The target was a DUF1330 domain-containing protein from Alphaproteobacteria: MSVNLENHVALEKLMACYGDGSDGTAPTPEVWAHIFERDDTAPLTLINFFKLRDIAAYPAPKDAPAPALSGQEAFNRYAAVSMPTMQSVGGRFLHMGPFEGMFCGSKEAWDLIVVGAYPNTKALISLVSNEDYISAYKHRRAACEKQKVYLSGLIS

The starting nanobody, numbered sequentially rather than by an antibody scheme, was: DVQLVESGGGLVQAGGSLRLSCAASGFTSENDVMYWGRQAPGKGREWVSGIDGGGTITAYASSVKGRFTISRDNAKNTLYLQMNNLKPEDTALYYCVKMDFLSALSRSSSGPFIYWGQGTQVTVSS

Modelled complex:
């Protein structure tokens, strides 16, 4: 992994905000490094699969609402922030809809598929570096039993 | 069944204020995320501000942050947008929007789960 000084500082900040990705809720350091090494003008797409909890689970007790939220209610708290923030960085949603099962391949079970497009890598970095977005991410963590997010380039 | 009716638009001079209202019916607003969107002449629709069902979590597009305030009154099923320090670039048709993420978990993927009202025109003169 090759990272210049500016990217090293940015990577450390993102790791402090999101963790090291070992629990599957955020990128690993290697994935962050790949993102920083991309052409920062190149468009990209994130394809998100979410499995929601019945009852949201906040790791820090101070963050847990009373009474407890459903996973869906917690996800909506995240969505109330992420939708305007996504638009403010030039992103757009290509798809939002329920998971209806595998068309082919090994069985997987999800609840929701969301596809977000970004005009460039800089837009994605701006989103994940936004303080309102960072603060709201706890609701996505609390809402999701598991998640899988694919990073893809644009197909013209 | 779902109805979203906006009001409060009009002509205002730059630097002025307007308060938009959206009367909602056909659902219980306290459980749904609601949004204001707008469409400027010759442009696509854009999200402006969002608010959660309880009215606790709000978010704003950078272009309006600090000038616009979203709020809701769940007893009246009404969504508000207080717009201060208006600029000519705020000229747009403003839509009340309901995003039904919760229903997405129980439906087929047949199109968007977004409801838009008819809109109310805001025109800001220089």
């Amino acid at each position: 992994m090759s990272v210049n000084l500016e990217n090293h500082v940015a990577l450390e900040k993102l790791m402090a905000c999101y963790g090291d990705g070992s629990d599957g809720t955020a990128p690993t350091p290697e994935v962050w490094a790949h993102i920083f090494e991309r052409d920062d003008t190149a468009p990209l797409t994130l394809i998100n699969f979410f499995k929601l909890r019945d009852i949201a689970a906040y790791p820090a007790p101070k963050d847990a609402p009373a009474p407890a939220l459903s996973g869906q209610e917690a996800f909506n708290r995240y969505a109330a922030v992420s939708m305007p923030t996504m638009q403010s960085v030039g992103g757009r949603f290509l798809h939002m809809g329920p998971f209806e099962g595998m068309f082919c391949g090994s069985k997987e079970a999800w609840d929701l598929i969301v596809v977000g497009a970004y005009p460039n890598t800089k837009a994605l970095i701006s989103l994940v570096s936004n303080e309102d977005y960072i603060s709201a991410y706890k609701h996505r963590r609390a809402a999701c039993e598991k998640q899988k997010v694919y990073l893809s380039g644009l197909i013209s | 069944d779902v109805q979203l009716v906006e009001s409060g638009g009009g002509l205002v001079q730059a630097g002025g204020s307007l308060r938009l209202s959206c009367a909602a019916s056909g659902f219980t607003s306290e459980n749904d995320v609601m949004y204001w969107g707008r469409q400027a002449p010759g442009k696509g629709r854009e999200w402006v501000s969002g608010i959660d069902g309880g009215g606790t979590i709000t978010a704003y597009a950078s272009s309006v942050k600090g000038r616009f305030t979203i709020s809701r009154d769940n007893a009246k099923n009404t969504l508000y947008l207080q717009m201060n320090n208006l600029k000519p670039e705020d000229t747009a048709l403003y839509y009340c929007v309901k995003m039904d993420f919760l229903s997405a978990l129980s439906r087929s993927s047949s199109g968007p789960f977004i409801y838009w009202g008819q809109g109310t025109q805001v025109t800001v003169s220089s």

However plausible they seem, the structures and binding effects described here were computed, not measured.

The first variant, D52N+S109N, gave a large predicted loss against the starting design. In the binder's CDR2, D52 had formed a salt bridge with target R77, whereas S109 in CDR3 had no stable contact. The variant could not be placed reliably on the target. Removal of the negative charge was the likelier cause, although the two mutations were not separated.

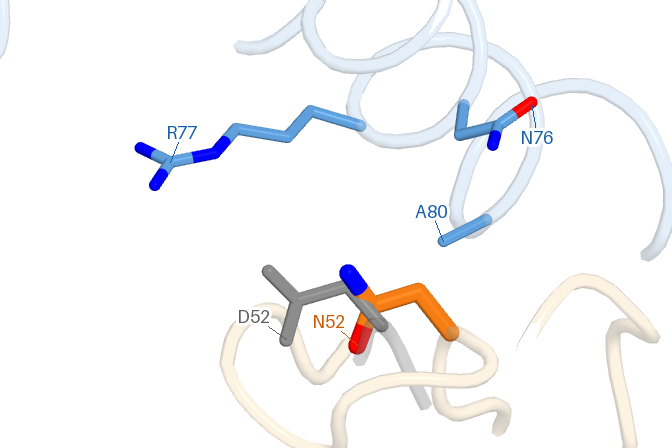
D52N beside target N76, R77 and A80, with the old side chain in gray, the new one in orange and target residues in blue. The close-ups each come from a single predicted structure, whose polar contacts are dashed; the text counts only contacts that most of the models share.

L102V+R107L, both in CDR3, came out behind in the prediction. Binder L102 had rested against target Q72, while R107 only grazed target P98 and E100. No dependable binding mode emerged, possibly because the shorter valine could not reach as far as leucine.

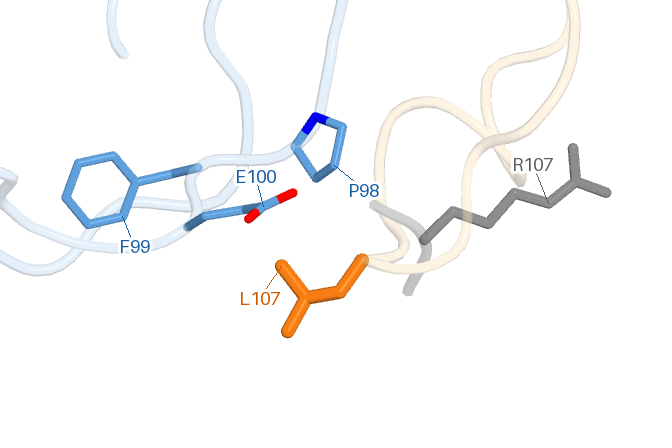
R107L near target P98, F99 and E100.

D52E left the prediction essentially unchanged, and the starting design remained the current lead. The glutamate lay against target R77 and A80 without the earlier salt bridge, and binder P112 gained a contact with target G97. The retained charge and added packing may have offset the lost ion pair.

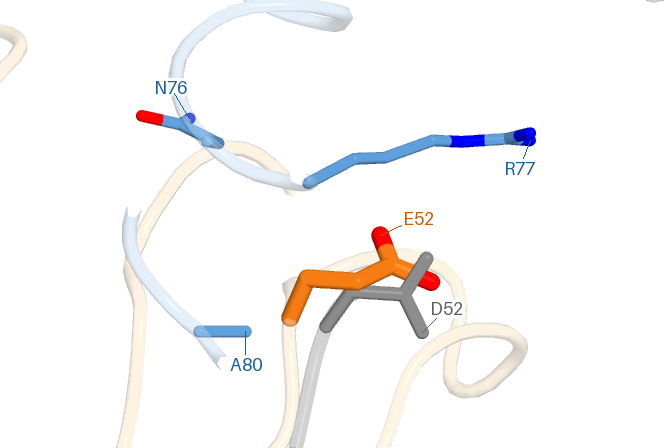
D52E with target N76, R77 and A80.

For G50W, in CDR2, the predicted loss was large. The glycine had lightly brushed target A80 and P84, and with tryptophan there the complex became uncertain. A bulky indole probably had no room where the two proteins approached so closely.

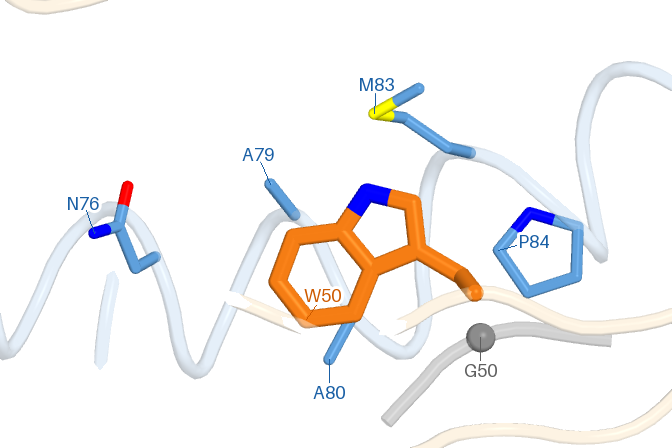
G50W and target N76, A79, A80, M83 and P84.

The CDR1 pair V33T+Y35S came out far behind in the prediction. Binder V33 had covered target N76 and A80, while Y35 had hydrogen-bonded to the backbone of target A79 and leaned on M83 and P84. The variant had no well-defined placement. Threonine added polarity and serine lacked the reach of tyrosine, so either could have spoiled the fit to this largely nonpolar helical face.

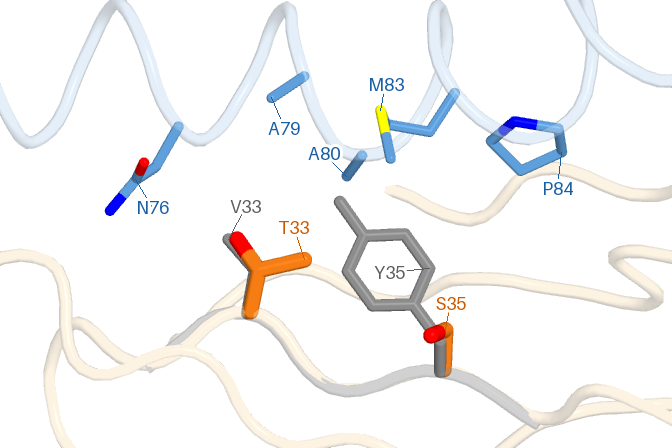
V33T+Y35S laid onto the earlier pose, with target N76, A79, A80, M83 and P84.

I51Y produced a large predicted loss. This CDR2 isoleucine had made only marginal contact with target A80, so the contacts did not explain why the variant lacked a reliable pose. The position usually faces into the nanobody fold, where tyrosine might have distorted the loop.

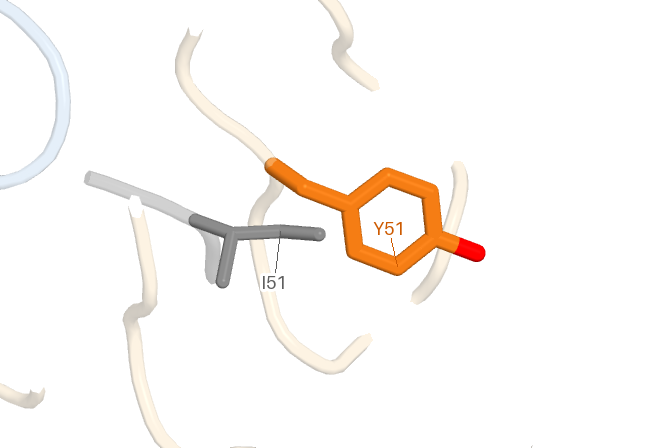
The I51Y mutation in the binder.

G50L+F101S also finished far behind in the prediction. Whereas G50 had scarcely reached the target, binder F101 in CDR3 had pressed against target A79, M83 and M96. The variant found no convincing position. Serine would have left that hydrophobic patch uncovered, and leucine may have crowded the helix, but their shares in the result were unknown.

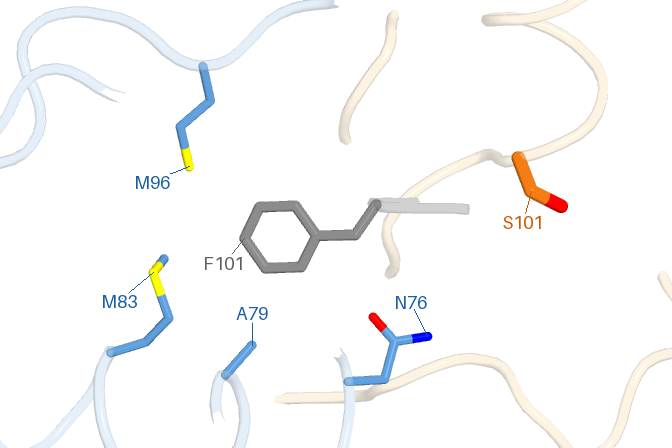
F101S laid onto the earlier pose, with target N76, A79, M83 and M96.

With G50Y+S108Y, the design fell behind in the prediction. Binder G50 had sat just within reach of target A80 and P84, and S108 in CDR3 had no persistent partner. The variant's orientation was unresolved. Crowding at position 50 would agree with the tryptophan and leucine results, though a contribution from S108Y could not be excluded.

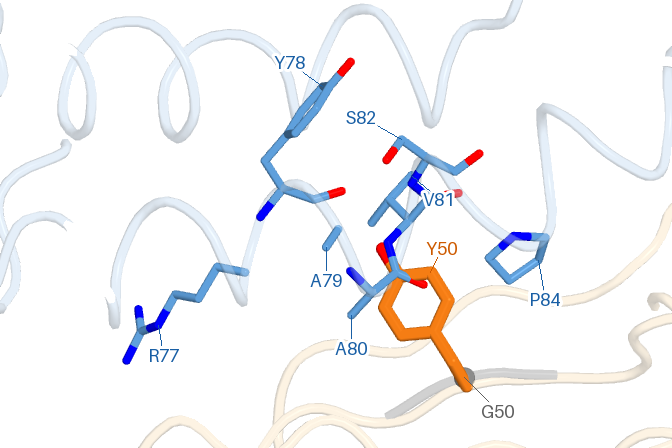
G50Y laid onto the earlier pose, beside target R77 through S82 and P84.

T56D brought a predicted gain and became the current lead. The CDR2 threonine had made no lasting contact, but aspartate lay against target R77 and formed a salt bridge with it. An arginine can engage more than one carboxylate, so the new acid probably complemented binder D52 around the same positive charge.

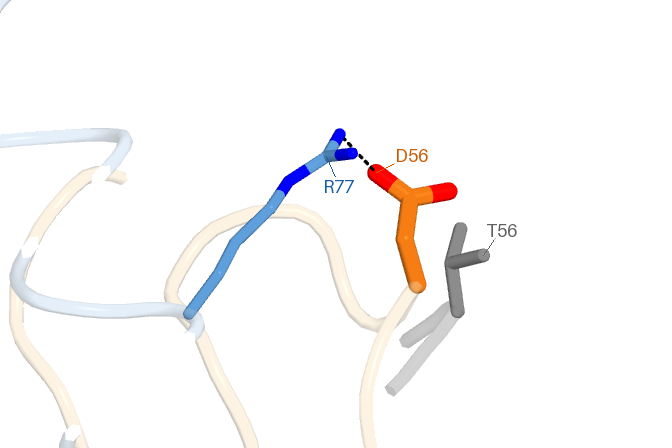
T56D next to target R77.

Added to this lead, I51K resulted in a predicted loss. Lysine gave up the isoleucine's faint contact with target A80, and the surrounding interface shifted. Binder Y35 left target M83 and gained packing and a backbone hydrogen bond at A80, binder N31 reached target L69, and binder D52 no longer lay against R77. As with tyrosine, an indirect disturbance of CDR2 seemed plausible, here from placing a charge at a normally buried site.

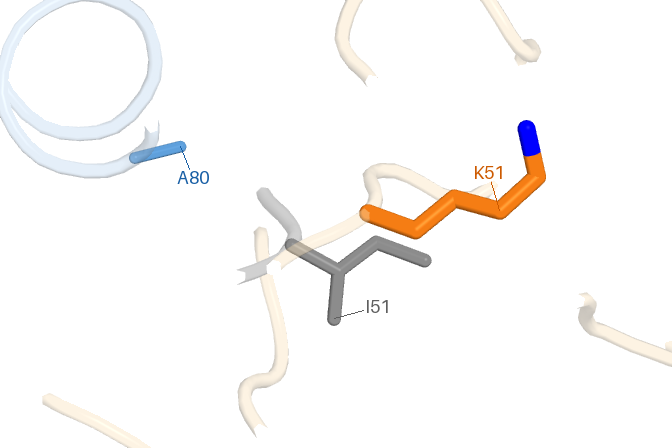
I51K near target A80.

The CDR3 pair L105M+F113D came out far behind the current lead in the prediction. Binder L105 had rested on target P98 and D111, and binder F113 had also met P98. No trustworthy arrangement of the complex remained. Methionine was a fairly conservative replacement, whereas aspartate put a charge where an aromatic ring had faced a proline. F113D was therefore the stronger suspect, though it was not tested alone.

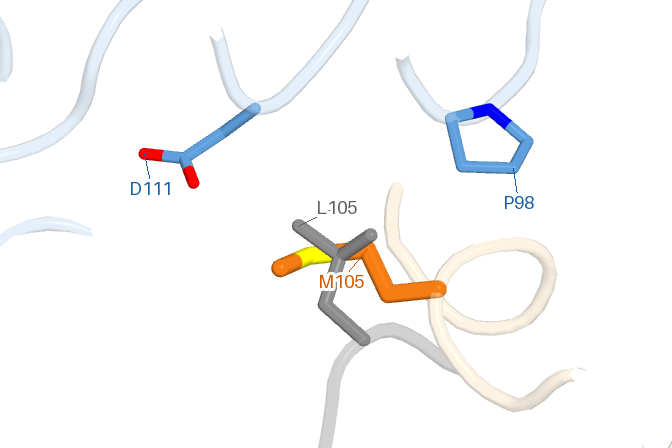
L105M with target P98 and D111.

A104N+L105I came out ahead in the prediction, and both mutations joined T56D in the current lead. Binder A104 had lacked a regular partner, but asparagine reached target P98. Isoleucine at 105 kept the contact with target D111 and relinquished that with P98. Elsewhere, binder Y35 gained packing against target A79 and A80, and binder F101 against target F75. The pair may have let CDR3 settle more closely onto the target, but neither mutation could be credited individually.

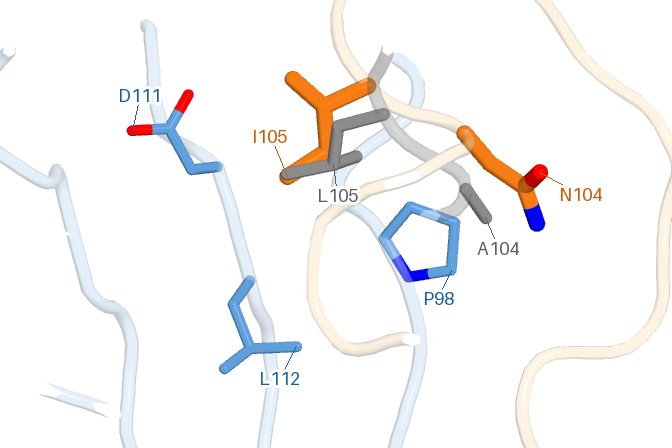
A104N+L105I beside target P98, D111 and L112.

A large predicted loss followed from D56G+I57G. Both binder residues had engaged target R77, the aspartate through a salt bridge and the isoleucine through packing, and without their side chains the binding mode was indeterminate. This agreed with the predicted benefit of T56D, although consecutive glycines could also have made an already glycine-rich CDR2 too flexible.

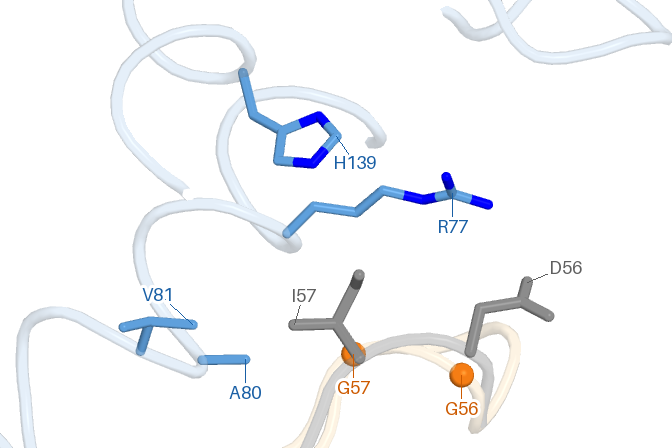
D56G+I57G laid onto the earlier pose, with target R77, A80, V81 and H139.

E30R+L102F yielded a predicted gain and was carried into the current lead. Binder position 30, in CDR1, had no consistent target contact before or after. At 102, leucine had touched target L52 and Q72; phenylalanine kept these and extended to F75, D111 and L112. Binder D56 also regained its packing against target R77. The larger ring appeared to fill a partly hydrophobic recess, in keeping with the earlier setback for the variant carrying valine. A longer-range effect of the charge reversal at 30 nevertheless remained possible.

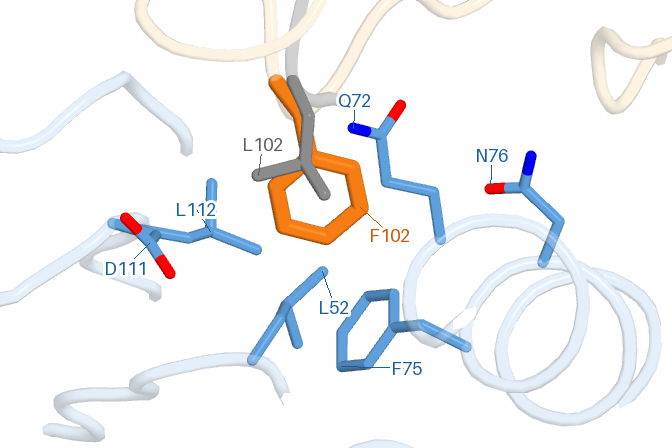
L102F among target L52, Q72, F75, N76, D111 and L112.

The prediction put Y35L+F102H far behind. Leucine at 35 still touched target M83 but lost the packing and backbone hydrogen bond at A79. Histidine at 102 made only a backbone hydrogen bond with target Q72 in place of the phenylalanine's broad packing. Binder D56 and I105 also lost packing against target R77 and D111, respectively, while binder A59 gained target P84. Both mutations plausibly contributed, since leucine lacked a hydroxyl and the smaller, polar imidazole was a poorer match for a recess lined with leucine and phenylalanine.

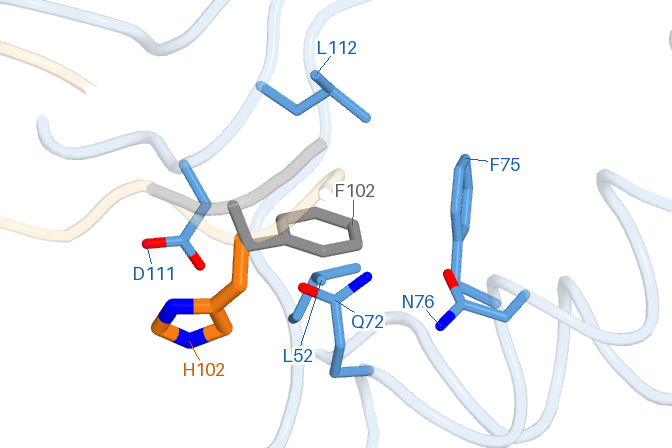
F102H with target L52, Q72, F75, N76, D111 and L112.

Y35W+I57S led to a large predicted loss. Tryptophan lay against target M83 and P84 but lacked the tyrosine's contacts with A79. Serine at 57 stayed against target R77 and added a hydrogen bond to its backbone. Binder F101 traded target F75 for M83. In the binder's framework, W47 gained packing against target Q87 as E46 lost it, and S62 lost a backbone hydrogen bond with target S88. The bulkier ring may have displaced the binder slightly. Every replacement of Y35 had removed its phenolic hydroxyl, suggesting that the bond to A79 mattered, although each came with another mutation.

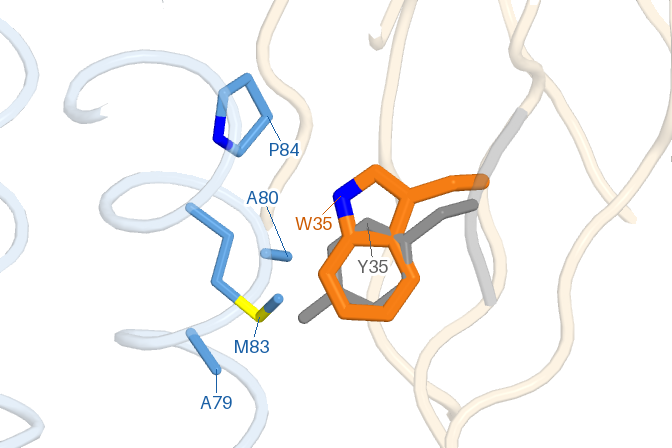
Y35W beside target A79, A80, M83 and P84.

The best design overall carried E30R+T56D+L102F+A104N+L105I and came out far ahead of the starting nanobody in the prediction, with a confidently modelled interface. Its sequence was: DVQLVESGGGLVQAGGSLRLSCAASGFTSRNDVMYWGRQAPGKGREWVSGIDGGGDITAYASSVKGRFTISRDNAKNTLYLQMNNLKPEDTALYYCVKMDFFSNISRSSSGPFIYWGQGTQVTVSS

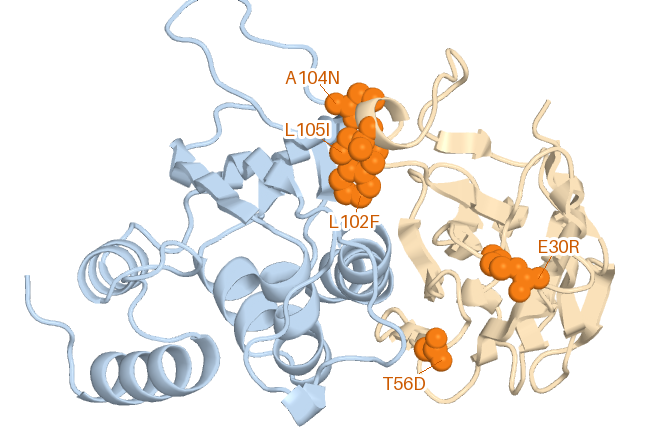
The whole final complex, with the target in pale blue, the binder in pale orange and the side chains that differ from the start as orange spheres.

Taken together, the predictions favored a binder that surrounded target R77 with acidic side chains at 52 and 56, supported by I57. Aspartate and glutamate performed similarly at 52, and aspartate at 56 was the only mutation to give a predicted gain in isolation. Along the target helix from N76 to M83, they favored nonpolar V33, a tyrosine at 35 able both to pack and to hydrogen-bond to the A79 backbone, and glycine at 50, with isoleucine kept at 51. The binder's framework contributed too, with W47 against target M83 and K65 paired with target D132.

In CDR3, the preference was for aromatic, hydrophobic side chains: F101 and F102 against the target surface around F75 and L112, and F113 over target M96 to P98. Beside them, binder I105 met target D111, and binder N104 rested on target P98 and, in the final complex, hydrogen-bonded to the backbones of F99 and D111. Although much of the evidence came from paired mutations, the predictions argued against adding bulk at 50, replacing I51 or Y35, removing the acids near target R77, and putting small or polar residues at binder positions 101, 102 and 113.